# Side chains at the interface of a HicB antitoxin and a minibinder

A tyrosine sits on a strand of our target, offering a partner both an aromatic ring to lean on and a backbone to hydrogen-bond with. The target is a type II toxin-antitoxin system HicB family antitoxin from unclassified Quinella, and its partner is a 66-residue minibinder. Every structure and binding outcome here is a computed prediction, not a measurement.

The target sequence: MKYVYPAIFRKDKEMKDTWCVEFPDVAGAATYGYSLYEALEMAEDALNGIMVMWEDFKAGKSNLPMNNRIVEPTPIEQVKAEPDEFSTSAFVTLIKADTDAYRKLYLNND

The starting binder: MDVEEIAGMDDEELEELVRRNAGSIPFFKLQFVTDLIELFEENGVDASPLKAFYRKLILREMPRRR

The predicted pose of the binder on its target:
Amino acid sequence: MKYVYPAIFRKDKEMKDTWCVEFPDVAGAATYGYSLYEALEMAEDALNGIMVMWEDFKAGKSNLPMNNRIVEPTPIEQVKAEPDEFSTSAFVTLIKADTDAYRKLYLNND
Amino acid sequence: MDVEEIAGMDDEELEELVRRNAGSIPFFKLQFVTDLIELFEENGVDASPLKAFYRKLILREMPRRR
Repeated sequence: MKYVYPAIFRKDKEMKDTWCVEFPDVAGAATYGYSLYEALEMAEDALNGIMVMWEDFKAGKSNLPMNNRIVEPTPIEQVKAEPDEFSTSAFVTLIKADTDAYRKLYLNND
Repeated sequence: MDVEEIAGMDDEELEELVRRNAGSIPFFKLQFVTDLIELFEENGVDASPLKAFYRKLILREMPRRR
């Protein structure tokens, strides 16, 4: 299935060119990159991996406790991106996932 | 589990607490720590040490590889 979720990117104060990423609608979906480009790649990978786990849980194929952890995407215009105590700047963007494509490329060949 | 007891934990104690309650999958570890942060904030306890731990956990646990 295809998904679009907002993600908050925060530039780390201490680590050069490092961006931390979190998803406000997907608790525990967080990652980072040592460049903005890498952080975007890691965000897409994280969202795909989590949505695969969610789909398998809903289908009864998994015992992983995915209950009440994923909600509908918040409209991007309603997401507030502010720096926290560990970051100098923040912004919000949209991240795409395609779990059918992800399963074909990464999970079927594991 | 008492909020004050958790507030006194160092990083090693926090890692063991997280492992016991959330297992080894990074996604569930991070979820558990977000729940703890919310619990602290709901109880008026300073969550800054947990937020610092959470940042460290992201940097250590989240894969940069596939």

That tyrosine is Y32, and the binder's fourth helix lies against it. The third helix faces the target loops carrying G28, M66 and R69. We compare each mutant with the reference, meaning the best design so far.

## 1. I25N/I58V

Binder I25, in a loop, rests on target L64, while I58, in the fourth helix, touches target A30 and T31. Does I25N/I58V weaken or strengthen the association? It strengthens it in the prediction, and becomes the reference.

N25 only grazes target M53, and V58 keeps the isoleucine's partners. Binder F27 trades target G28 and M66 for G49, binder Y54 reaches target A30, and binder M62 leaves target Y32. The helices may be settling more comfortably, but we cannot credit either swap alone.

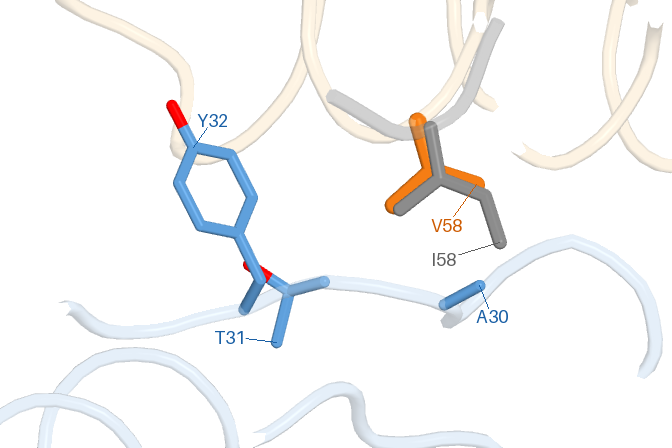
I58V beside target A30, T31 and Y32, with the old side chain gray, the new one orange and target residues blue. The close-ups each come from a single predicted structure, whose polar contacts are dashed; the text follows the consensus of the predictions, so the two can differ.

## 2. L59K/M62F

In the fourth helix, L59 touches target M15 and Y32, making a backbone hydrogen bond to the latter, and M62 covers target A30 and T31. If we can afford only mutants that improve binding, does L59K/M62F qualify? It doesn't; predicted binding drops sharply.

No reliable placement on the target emerges, so contacts cannot explain the loss.

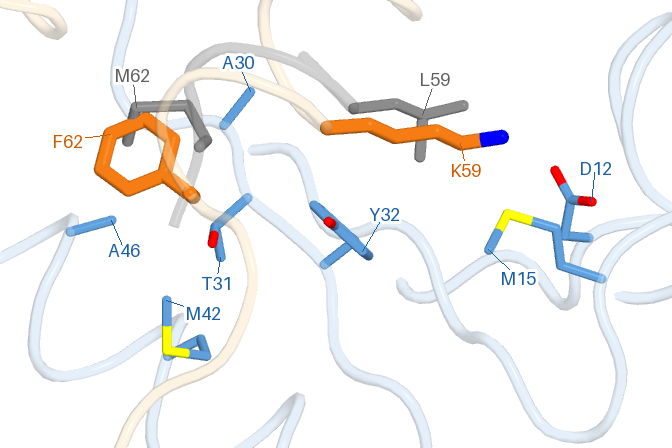
M62F and L59K near target M15, A30, T31 and Y32.

## 3. L30D

Binder L30, in the third helix, lies against target G28. Is L30D likely to strengthen binding? No, it is predicted to weaken it greatly.

The binder's position becomes uncertain. Glycine offers little but backbone, so perhaps the short, charged aspartate sheds water only to face carbonyl oxygens that repel it.

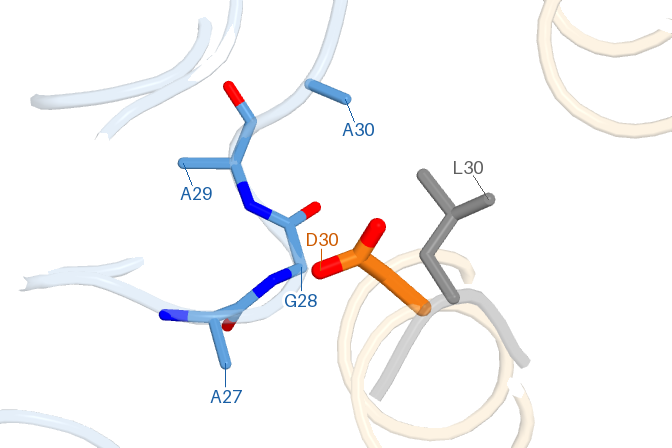
L30D laid onto the reference's pose, beside target A27, G28, A29 and A30.

## 4. N25V/F27I/L59M/P63Y

Binder N25 brushes target M53, and F27, in the third helix, nestles among target A29, A46, G49, I50 and M53. In the fourth helix, L59 meets target M15 and Y32, and P63 meets target Y32 and M42. Is N25V/F27I/L59M/P63Y deleterious to binding? Yes, severely so in the model.

There is no dependable arrangement to inspect. Isoleucine may fit poorly where a flat ring lay, but any of these swaps could be responsible.

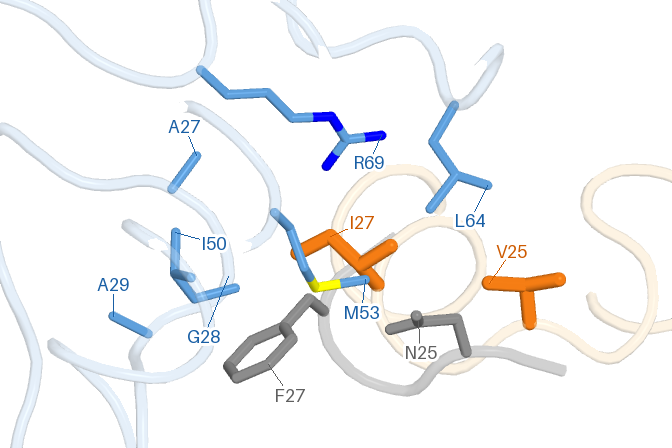
F27I and N25V near target A29, I50, M53 and L64.

## 5. L30Q/L59K

Binder L30 touches target G28, and binder L59 sits against target M15 and Y32. Would L30Q/L59K tighten or loosen the grip? Loosen it, the prediction says.

Yet Q30 stays on target G28 and hydrogen-bonds to the backbone of G28 and A30. K59 keeps its hold on target Y32 and forms a salt bridge with D12, while binder R64 gains target Y34. Contact with target M15 is lost, and the new polar bonds may not repay the cost of displacing water.

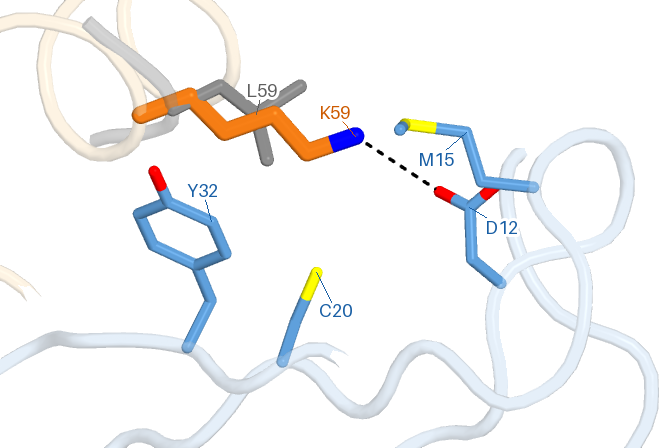
L59K among target D12, M15, C20 and Y32.

## 6. D2S/L59K

Binder D2, in a loop, has no lasting contact with the target, whereas L59 lies on target M15 and Y32. Does D2S/L59K earn a place in a budget reserved for improvements? It doesn't; computed binding falls a long way.

The model cannot place this mutant with confidence. Suspicion falls on the lysine because it sits at the interface, though an effect of D2S on the binder itself remains possible.

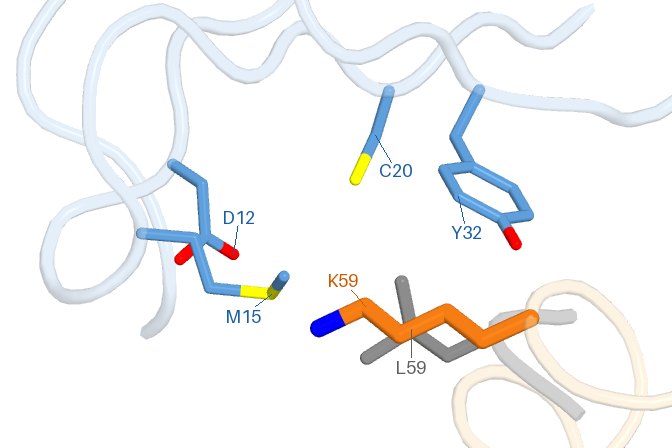
L59K with target D12, M15, C20 and Y32.

## 7. L30Q/M62F

The reference still has L30 on target G28 and M62 on target A30 and T31. Is L30Q/M62F likely to strengthen binding? No, the model expects it to weaken.

Q30 again bonds to the backbone of target G28 and A30. F62 keeps target T31 and exchanges A30 for M42 and A46. Binder R64 gains a salt bridge to target E38, and binder R65 a hydrogen bond to target Y102. These gains leave the decline unexplained.

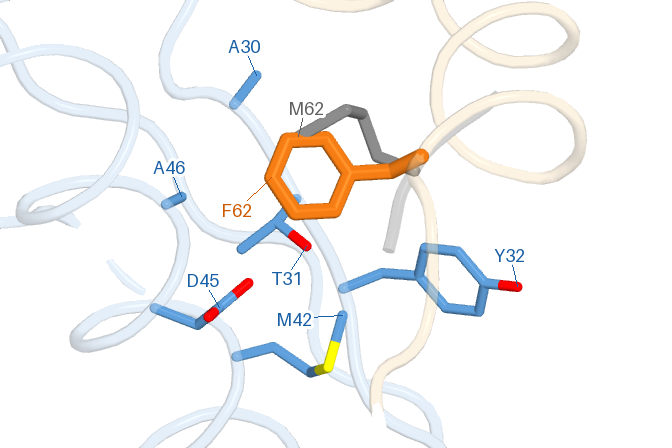
M62F near target A30, T31, M42 and A46.

## 8. Q31E/Y54W/M62Y/R66M

In the third helix, Q31 bonds to the backbone of target A27 and touches R69. In the fourth, Y54 and M62 share target A30, with M62 also on T31, and the binder's terminal R66 touches target Y106. Does Q31E/Y54W/M62Y/R66M harm binding? Yes, the predicted damage is large.

No trustworthy complex results. The larger rings might crowd target A30, but the swaps cannot be separated.

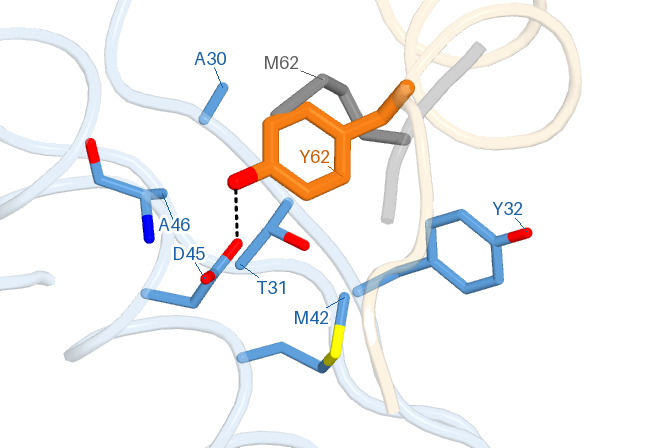
M62Y near target A30, T31, Y32 and M42.

## 9. L30Q/L59K/M62F/P63E

Binder L30 meets target G28. Along the fourth helix, L59 touches target M15 and Y32, M62 touches target A30 and T31, and P63 touches target Y32 and M42. Would L30Q/L59K/M62F/P63E tighten or loosen the grip? Tighten it, as modelled, and all four swaps pass into the reference.

The binder shifts on the target. F62 now lies across target Y32, G33, Y34, E38 and M42, and E63 hydrogen-bonds to target Y34. K59 rests on target M15 and Y32, while Q30 bonds to the backbone of target G28 and A30. Binder Q31 moves its hydrogen bond from the backbone of target A27 to that of N67, and joins binder F32 on target M66.

Every pairing of the first three swaps loses in the earlier mutants. Replacing proline, which constrains a helix, may permit a fit that suits them all, but no mutant isolates P63E.

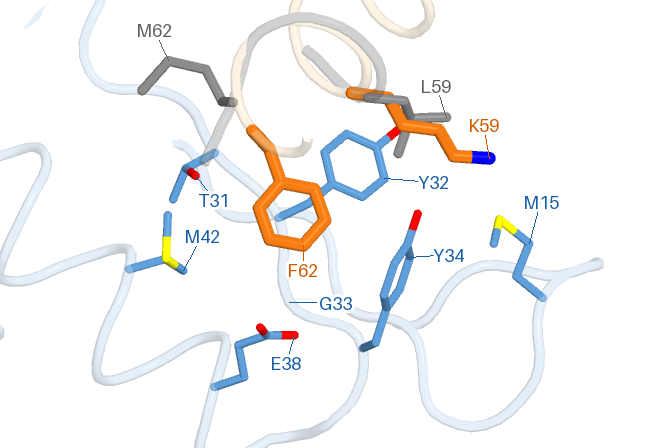
M62F and L59K with target M15, Y32, G33, Y34, E38 and M42.

## 10. D35L/E63P

Binder D35, in the third helix, forms a salt bridge with target R69, and binder E63 bonds to target Y34. Does D35L/E63P weaken or strengthen the association? It weakens it drastically in the prediction.

The binder finds no convincing seat. Neither new side chain can make the old polar bond, so either loss could matter, as could the proline's return.

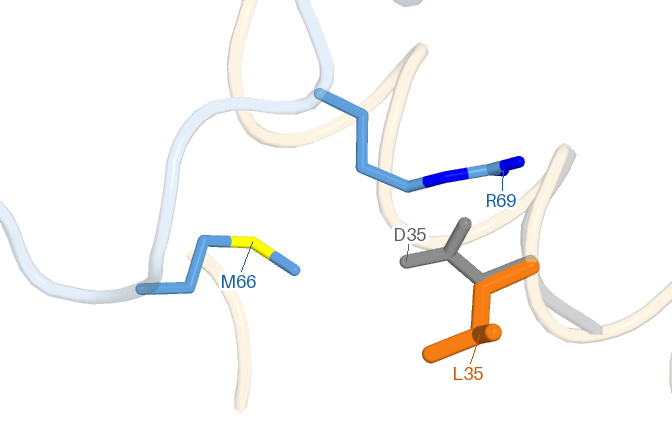
D35L laid onto the reference's pose, beside target M66 and R69.

## 11. F27L/F28W/Q31Y/E63Y

In the third helix, F27 covers target A46, G49, I50 and M53, and F28 covers target M53, L64, P65 and M66. Binder Q31 bonds to the backbone of target N67 and R69, and binder E63 to target Y34. If we pay only for better binding, does F27L/F28W/Q31Y/E63Y qualify? It doesn't; predicted binding is far lower.

L27 retains only target G49 and I50, and W28 only target M53 and L64. Y31 keeps the bond to target N67, but Y63 scarcely reaches target Y34. Binder T34 and E38 gain contacts with target R69, apparently too little to offset the thinner hydrophobic packing and lost hydrogen bonds.

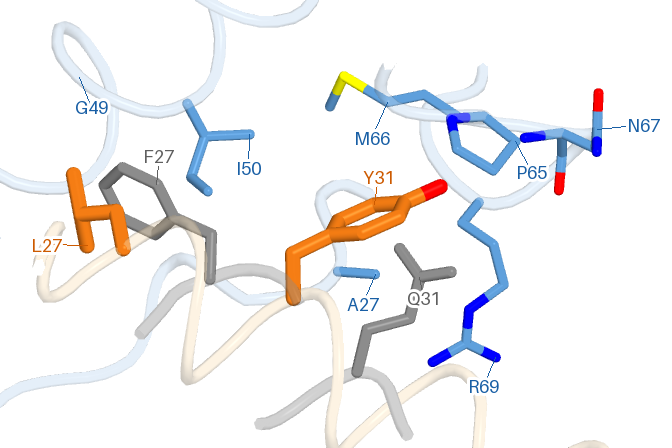
Q31Y and F27L near target A27, G49, I50, N67 and R69.

## 12. F28L

Binder F28 spreads its ring over target M53 and the loop residues L64, P65 and M66. Is F28L likely to strengthen binding? Yes, the model predicts so, and this mutant becomes the reference.

L28 keeps all those partners except P65. Binder Q31 regains its bond to the backbone of target A27, although it and binder F32 leave target M66. The credit belongs to this swap alone, perhaps because leucine preserves the hydrophobic contact while giving neighbours room to settle.

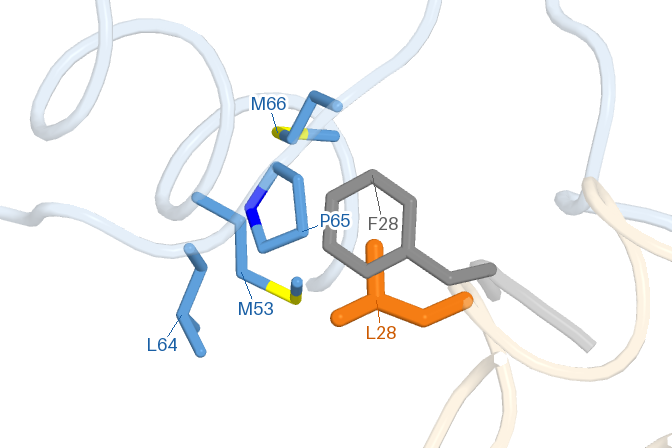
F28L against target M53, L64, P65 and M66.

## 13. R66V

At the binder's tail, R66 now lies along target Y34 and M42 and forms a salt bridge with target E38. Is R66V deleterious? Yes, predicted binding declines.

V66 touches only target M42. Valine has neither arginine's reach nor its charge, which probably explains the cost.

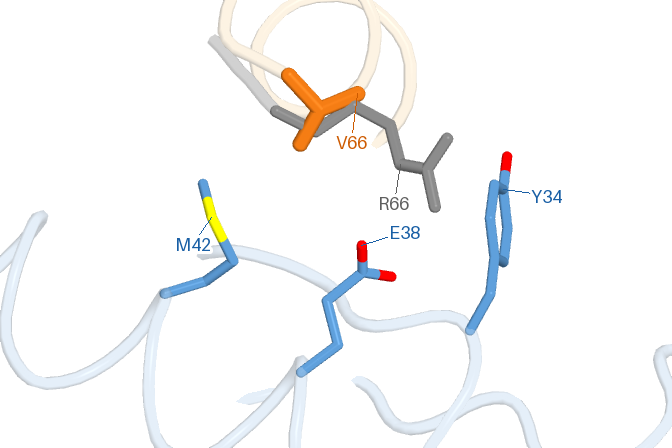
R66V beside target Y34, E38 and M42.

## 14. R55K/E63W

Binder R55, in the fourth helix, pairs with target D12, hydrogen-bonds to Y32 and leans on F86. Binder E63 bonds to target Y34. Would R55K/E63W tighten or loosen the grip? Loosen it, by a wide computed margin.

K55 keeps only target F86, whereas W63 both touches and bonds to target Y34. Binder V58, K59 and R66 lose target Y32, M15 and Y34, respectively. Lysine probably cannot bridge partners as arginine's broad guanidinium group does, though tryptophan's bulk may contribute.

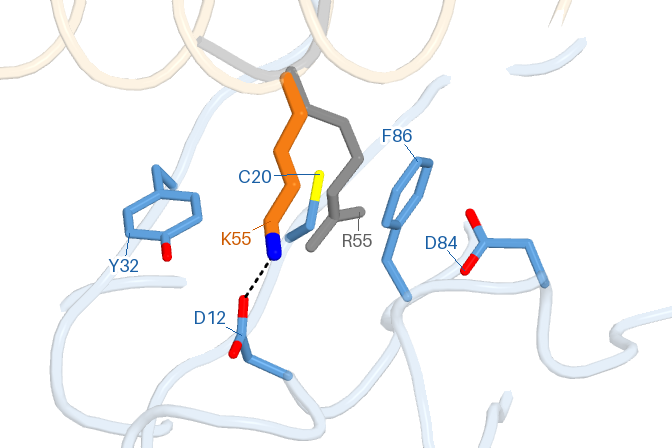
R55K near target D12, Y32, D84 and F86.

## 15. R66F

Binder R66 still spans target Y34 and M42, with its charge at target E38. Does R66F weaken or strengthen the association? It weakens it greatly in the model.

F66 holds only target M42, and binder K59 loses target Y34. Small and large hydrophobic replacements both lose here, suggesting that this spot prefers a long, positive side chain.

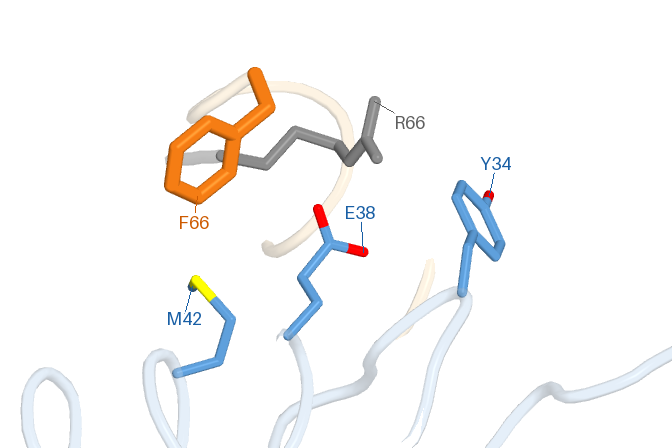
R66F beside target Y34, E38 and M42.

## 16. L28E/Q31L/E38M/R66K

Binder L28 touches target M53, L64 and M66, and binder Q31 hydrogen-bonds to target A27 and N67. The binder's own E38, in the third helix, pairs with target R69, while binder R66 pairs with the target's E38. Is L28E/Q31L/E38M/R66K worth our budget for improvements? It isn't; predicted binding goes down.

E28 keeps only target L64. L31 packs widely, reaching target I50, M53 and M66, but loses the hydrogen bonds. M38 has no lasting partner, and K66 touches target Y34 and M42 without the salt bridge. Binder N25 and F27 also leave target M53. Charge on a hydrophobic patch and lost polar bonds may share the blame.

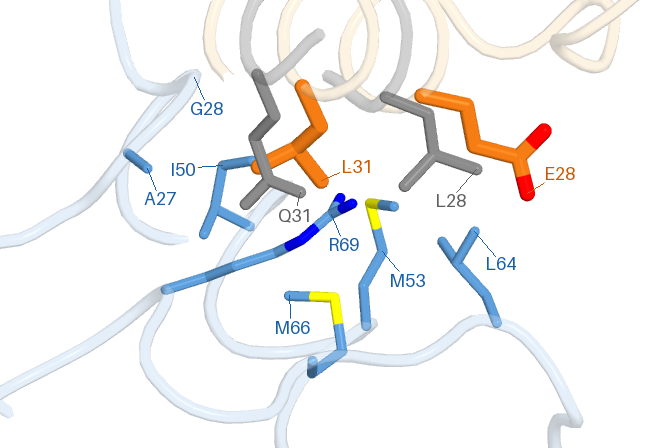
Q31L and L28E among target A27, I50, M53, L64, M66 and R69.

## What does this target want?

The best design is mutant 12, which carries I25N/F28L/L30Q/I58V/L59K/M62F/P63E and is predicted to bind far better than the start.

Its sequence: MDVEEIAGMDDEELEELVRRNAGSNPFLKQQFVTDLIELFEENGVDASPLKAFYRKLVKREFERRR

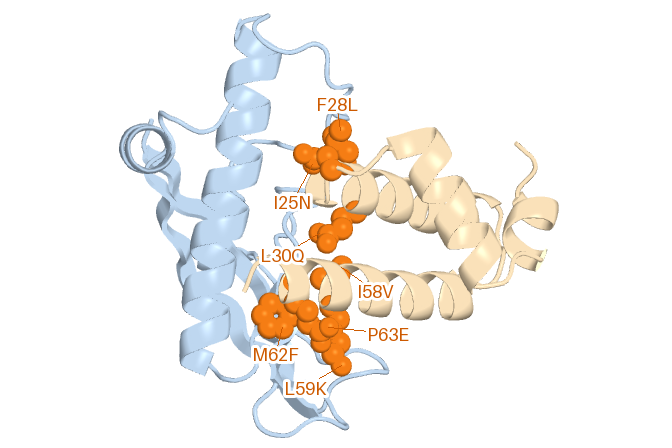
The whole final complex, with the target pale blue, the binder pale orange and side chains that differ from the start as orange spheres.

On the binder's third helix, the predictions favor hydrophobic residues followed by polar ones. F27 covers target A46, G49, I50 and M53, and at position 28 leucine suits target M53, L64 and M66 better than phenylalanine. Glutamines at 30 and 31 bond to the target's loop backbone, and acids at 35 and 38 meet target R69.

On the fourth helix and tail, they favor R55 bridging target D12 and Y32, a compact V58 against target A30, T31 and Y32, and R66 reaching target E38. Binder K59, F62 and E63 gather around target Y32 and Y34, and are favored as a set together with Q30.

The single swaps argue against aspartate at 30 and against valine or phenylalanine at 66. Replacing binder F27, Q31, D35, E38 or R55 also looks risky, though that evidence comes only from combined swaps. Above all, the predictions favor side chains that fit together, since swaps that lose in pairs can belong to a better design in the right company.